Student: The target is a DNA methylase from Hyphomicrobiales, with this sequence: MSSGYHKRPGTTVSTQLARDLRKRMTRHEAKLWVALRRLRPAGFTFRRQVPIGPYVVDFACLKARLVVEVDGSQHGFDAHRAEDRLRDTWLAERGFLVARFWNYQVDRELGSVMDTIFARLTEPRAPSPSL

The starting minibinder is: MSEEEKLLLKIGEEVKKHMEKVLKKKGRKVKKFTVMFISEKNAAFFLLLENRDKPYHVKWDRKTQELTVRTGGLVFKYPVPIKQ

Tutor: Every structure and every effect on binding we discuss is computed rather than measured.

Student: Is predicted binding stronger or weaker with binder Phe37 to Met?

Tutor: Far weaker. Phe37, on the binder's first strand, rests against target Met114, Asp115 and Phe118. The mutant has no reliable bound pose, perhaps because flexible methionine cannot cover that helical surface as a broad ring does.

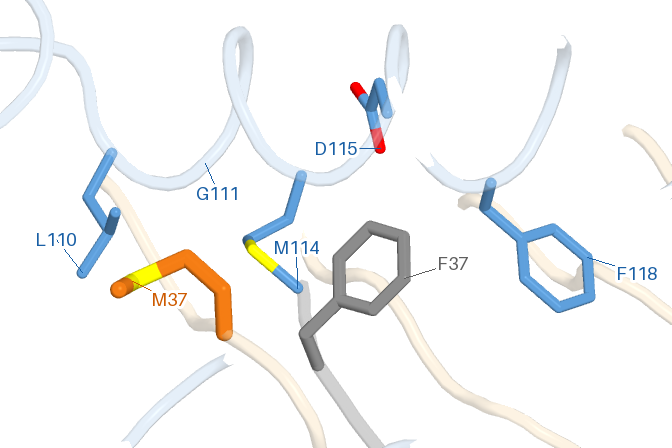
Phe37 to Met, with the old side chain gray, the new one orange, and target residues including Met114, Asp115 and Phe118 blue. Throughout, dashed lines are the polar contacts of just the one model drawn; some don't hold up in repeat predictions, and the text doesn't count them.

Student: Do Lys32 to Ser and Phe46 to Leu together weaken or strengthen the association?

Tutor: They weaken it greatly in the prediction, leaving the binder's placement uncertain. Lys32, on the first strand, has no steady target contact, while Phe46, on the second, covers target Pro41 and Ala42. That makes the ring's loss the likelier cause, though the swaps come together.

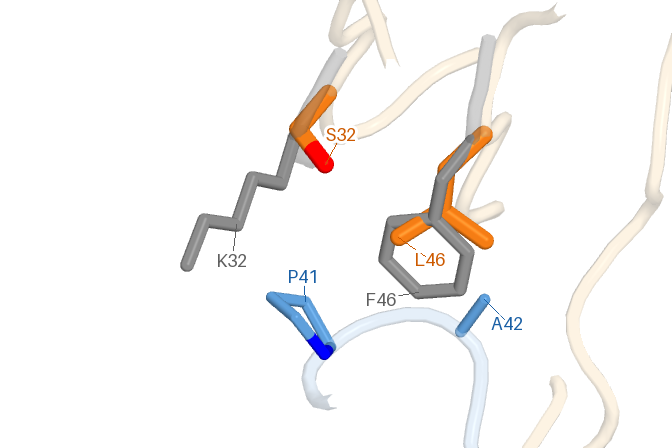
Lys32 to Ser and Phe46 to Leu, with target Pro41 and Ala42.

Student: Does Phe46 to Thr make the binder stickier?

Tutor: No, it is predicted to be much less sticky, with no dependable pose. Short, polar, branched threonine probably makes a poor substitute for the ring against the target's nonpolar Pro41 and Ala42.

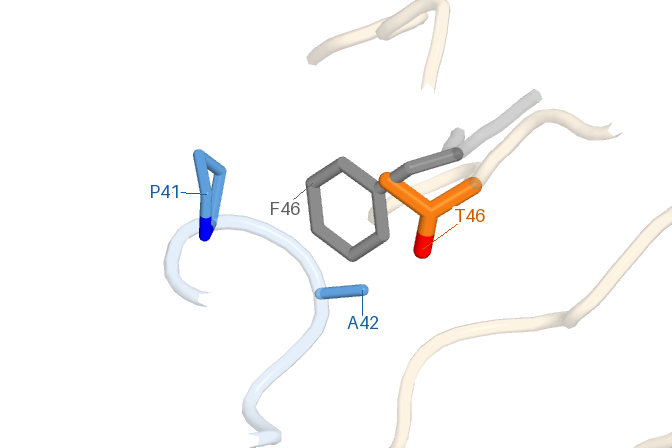
Phe46 to Thr, with target Pro41 and Ala42.

Student: Stronger or weaker for Lys59 to Ile with Arg70 to Tyr?

Tutor: Far weaker, as modelled. Lys59, on the third strand, touches target Phe118 and forms a salt bridge with target Glu123. Arg70, on the fourth, lies against target Thr122 and Glu123. Removing both positive charges near that glutamate may explain why the mutant finds no clear placement.

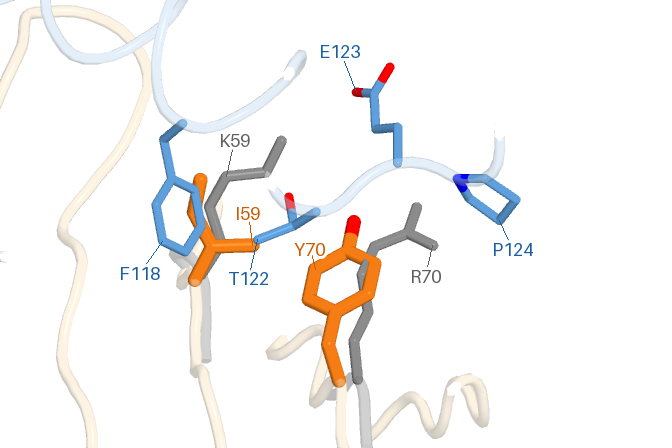
Lys59 to Ile and Arg70 to Tyr, with target Phe118, Thr122 and Glu123.

Student: Does Met36 to Phe weaken or strengthen the association?

Tutor: It sharply weakens the predicted association. Met36, on the first strand, makes a backbone hydrogen bond to target Arg38 and nestles against target Ala42 and Phe118. No convincing pose remains, suggesting that a rigid ring fits this space badly.

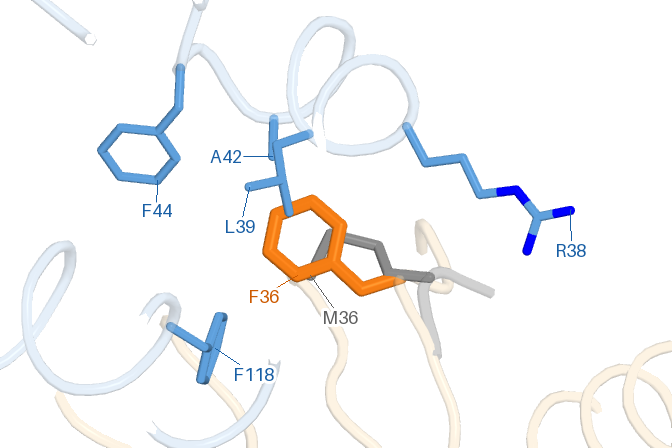
Met36 to Phe, with target Arg38, Leu39, Ala42 and Phe118.

Student: Is the binder stickier with Lys59 to Gly?

Tutor: No, far less sticky by prediction, and its position is unresolved. Glycine offers neither a charge for target Glu123 nor a hydrocarbon stem for target Phe118, and it may also loosen the strand.

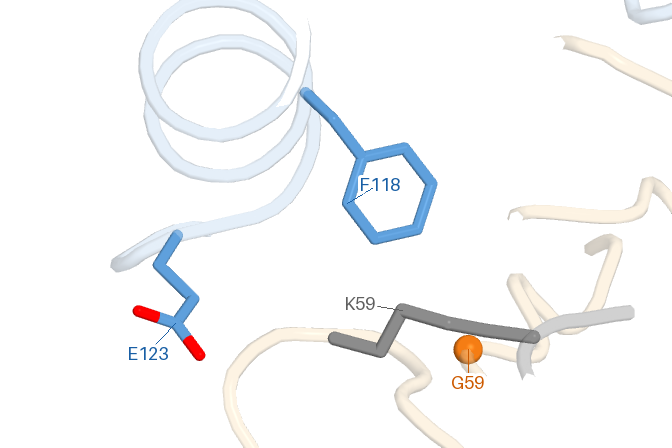
Lys59 to Gly, with target Phe118 and Glu123.

Student: Which word fits Phe46 to Tyr with Arg70 to Tyr, stronger or weaker?

Tutor: Weaker in the model, with no trustworthy pose. One swap adds a hydroxyl to the ring that meets target Pro41 and Ala42, and the other removes a charge beside target Glu123. Either could be responsible.

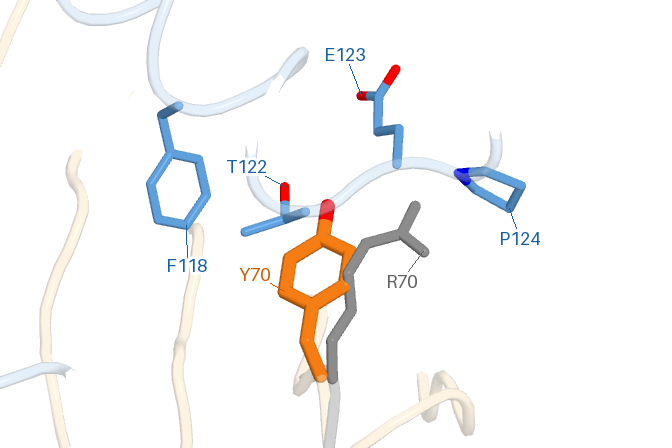
Arg70 to Tyr, with target Phe118, Thr122 and Glu123.

Student: Do Ser39 to Asn and Asn42 to Asp weaken or strengthen binding?

Tutor: They weaken computed binding severely. Ser39, in a loop, and Asn42, on the second strand, both hydrogen-bond to target Asp115, and the serine also touches target Gly111. The mutant has no settled pose. Its aspartate could repel target Asp115, or its asparagine could crowd the loop.

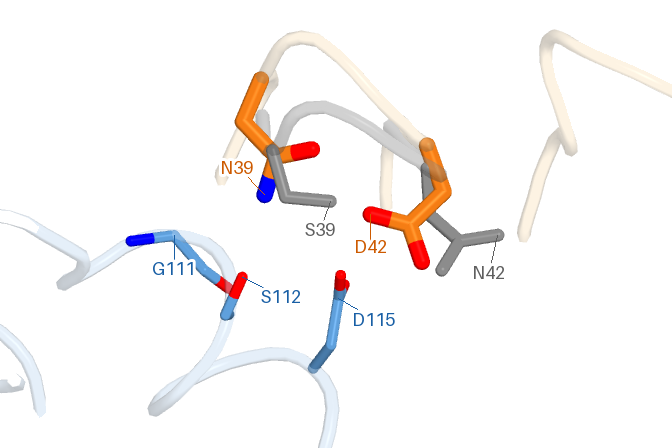
Ser39 to Asn and Asn42 to Asp, laid onto the parent's pose beside target Gly111, Ser112 and Asp115.

Student: Does Ser39 to Thr alone make it stickier?

Tutor: No, it is expected to be far less sticky, and it cannot be placed reliably. Threonine keeps the hydroxyl but adds a methyl, so space near target Gly111 and Asp115 is probably tight.

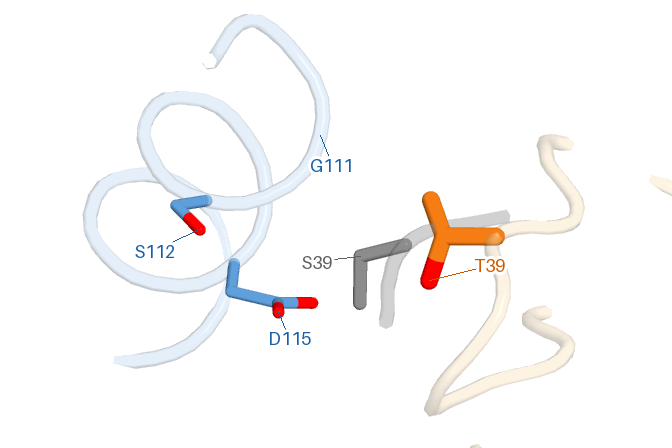
Ser39 to Thr, laid onto the parent's pose beside target Gly111, Ser112 and Asp115.

Student: Stronger or weaker with Val35 to Pro?

Tutor: Predicted binding is stronger, and this mutant becomes the parent. Val35, on the first strand, makes a backbone hydrogen bond to target Arg38, whereas proline has no lasting target contact. The contacts don't explain the gain, though proline may restrict the backbone usefully.

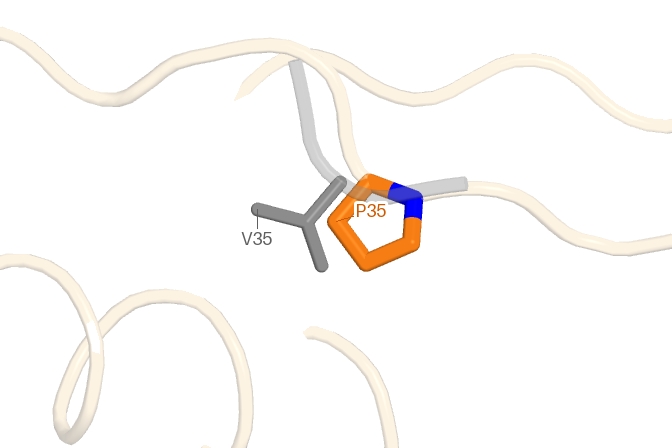
Val35 to Pro in the binder.

Student: On that parent, does Met36 to Leu weaken or strengthen the association?

Tutor: It greatly strengthens the modelled association, so Leu36 joins Pro35 in the parent. With Pro35 present, Met36 touches target Leu39, Ala42 and Phe118 but lacks its backbone hydrogen bond to target Arg38. Leucine restores that bond and still meets Ala42 and Phe118. Binder Glu5 also gains a salt bridge to target Arg38, and binder Thr34 reaches target Pro41. Compact leucine may seat the whole strand better.

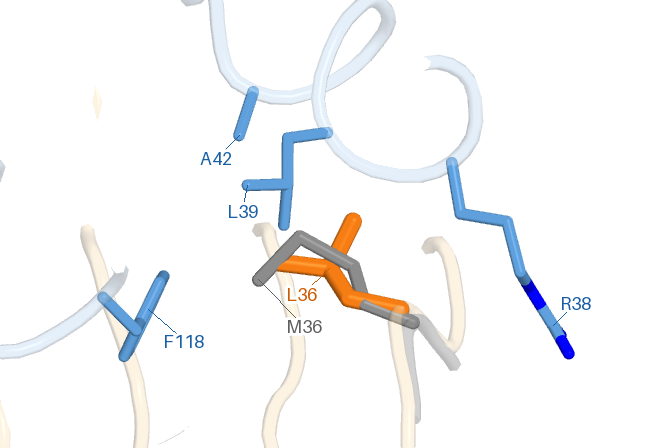
Met36 to Leu, with target Arg38, Leu39, Ala42 and Phe118.

Student: Does Phe46 to Leu, by itself, make this parent stickier?

Tutor: No, less sticky in the prediction. Leucine still touches target Ala42 but loses the ring's contact with target Pro41, a possible cost in this setting.

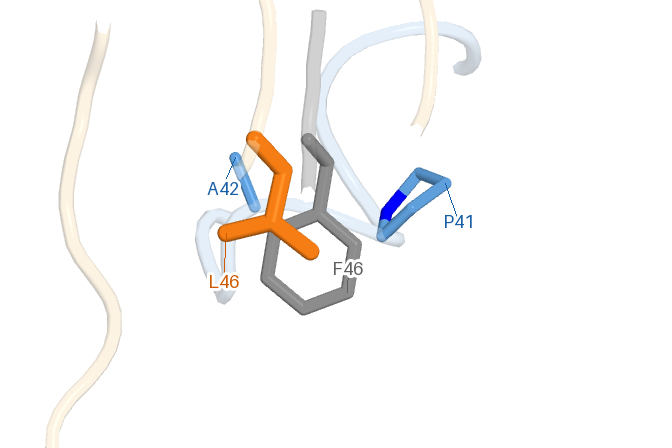
Phe46 to Leu, with target Pro41 and Ala42.

Student: Is binding stronger or weaker with Phe37 to Asn?

Tutor: Far weaker, as computed, with no credible pose. In this parent the ring contacts target Leu39, Met114, Asp115 and Phe118. Both polar asparagine and nonpolar methionine fare badly here, suggesting that the ring's size and shape matter.

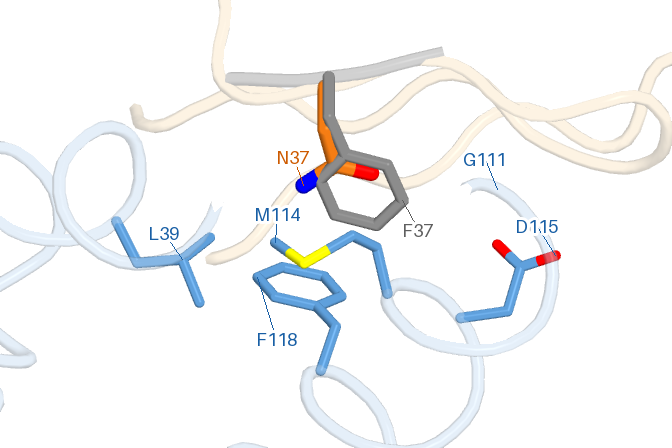
Phe37 to Asn, laid onto the parent's pose beside target Leu39, Met114, Asp115 and Phe118.

Student: Do Phe46 to Ala and Val58 to Leu weaken or strengthen the association?

Tutor: They strengthen it in the model, and both enter the parent. Ala46 keeps target Ala42 and gives up Pro41, while position 58, on the third strand, only grazes target Phe118 before and after. Binder Pro55 and His57 gain packing against target Ala42, and His57 against Phe118, although binder Asn42 loses its packing on target Asp115.

Alanine may leave room for neighbours to close in, offsetting the lost contact in a way leucine or threonine at 46 does not. Neither swap is isolated, so the credit belongs to the pair.

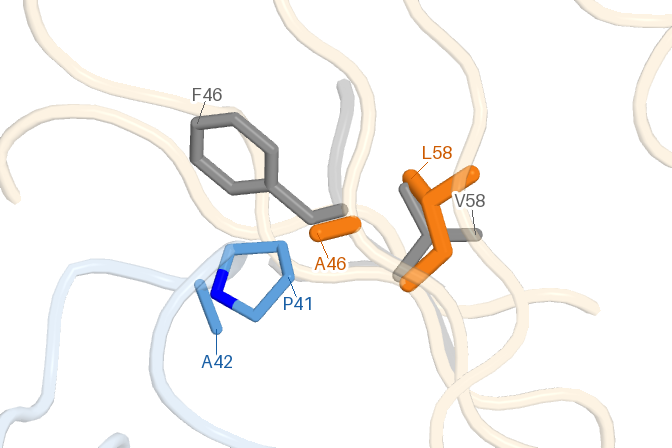
Phe46 to Ala and Val58 to Leu, with target Pro41 and Ala42.

Student: Does His57 to Leu make the binder stickier?

Tutor: No, about equally sticky by prediction, so the parent keeps His57. On the third strand, leucine retains contact with target Ala42, Phe44 and Thr122, but loses Phe118 and the hydrogen bond to Ala42's backbone. Nonpolar packing may make up the difference.

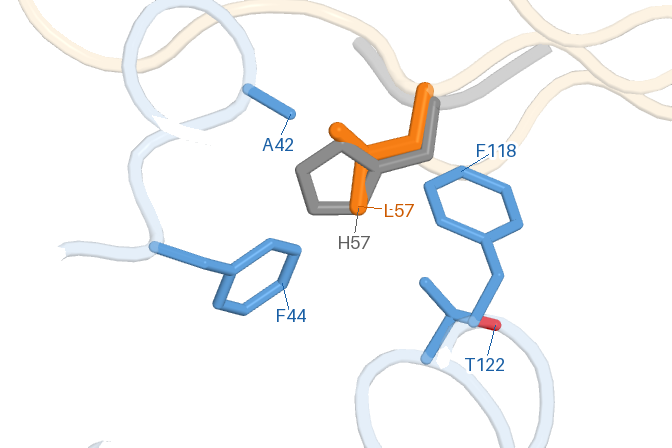
His57 to Leu, with target Ala42, Phe44, Phe118 and Thr122.

Student: Stronger or weaker for Ile38 to Leu?

Tutor: Neither; predicted binding is about equal, and Ile38 stays. Either side chain at this first-strand position merely brushes target Gly111, so probably little changes at the interface.

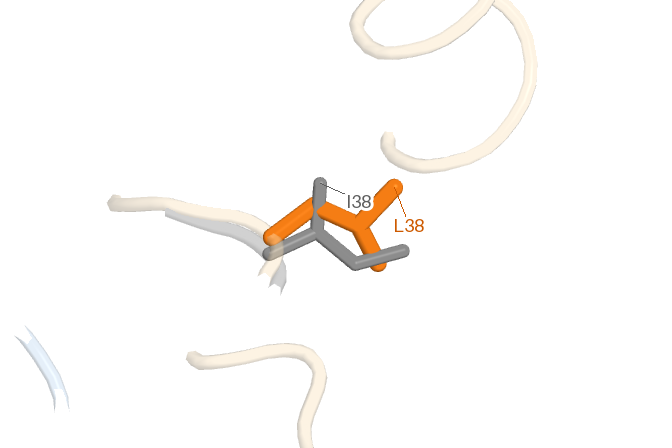
Ile38 to Leu in the binder.

Student: Which design ranks best overall?

Tutor: The one carrying Val35 to Pro, Met36 to Leu, Phe46 to Ala and Val58 to Leu. It has a confidently modelled interface and is predicted to bind far better than the start. Its sequence is: MSEEEKLLLKIGEEVKKHMEKVLKKKGRKVKKFTPLFISEKNAAFALLLENRDKPYHLKWDRKTQELTVRTGGLVFKYPVPIKQ

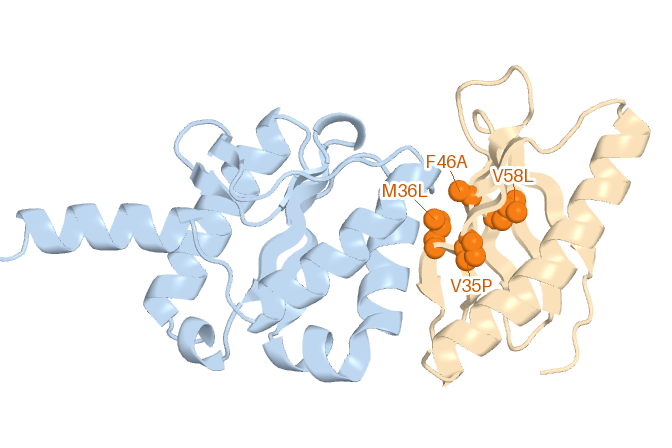
The final complex, with the target pale blue, the binder pale orange, and side chains that differ from the start as orange spheres.

Student: What does this target want from a binder?

Tutor: The predictions favor a nonpolar centre, with leucine at binder position 36 and phenylalanine at 37 covering target Leu39, Ala42, Met114 and Phe118. Around it, they favor small Ser39 and neutral Asn42 hydrogen-bonding to target Asp115, and positive Lys59 paired with target Glu123, with binder Arg70 nearby. The best design also pairs its Glu5 with target Arg38.

They favor proline at binder position 35, and alanine at 46 together with leucine at 58, while tolerating leucine at 57 or 38. They argue against phenylalanine at 36, methionine or asparagine at 37, a larger residue at 39, leucine or threonine at 46, and stripping away the lysine at 59.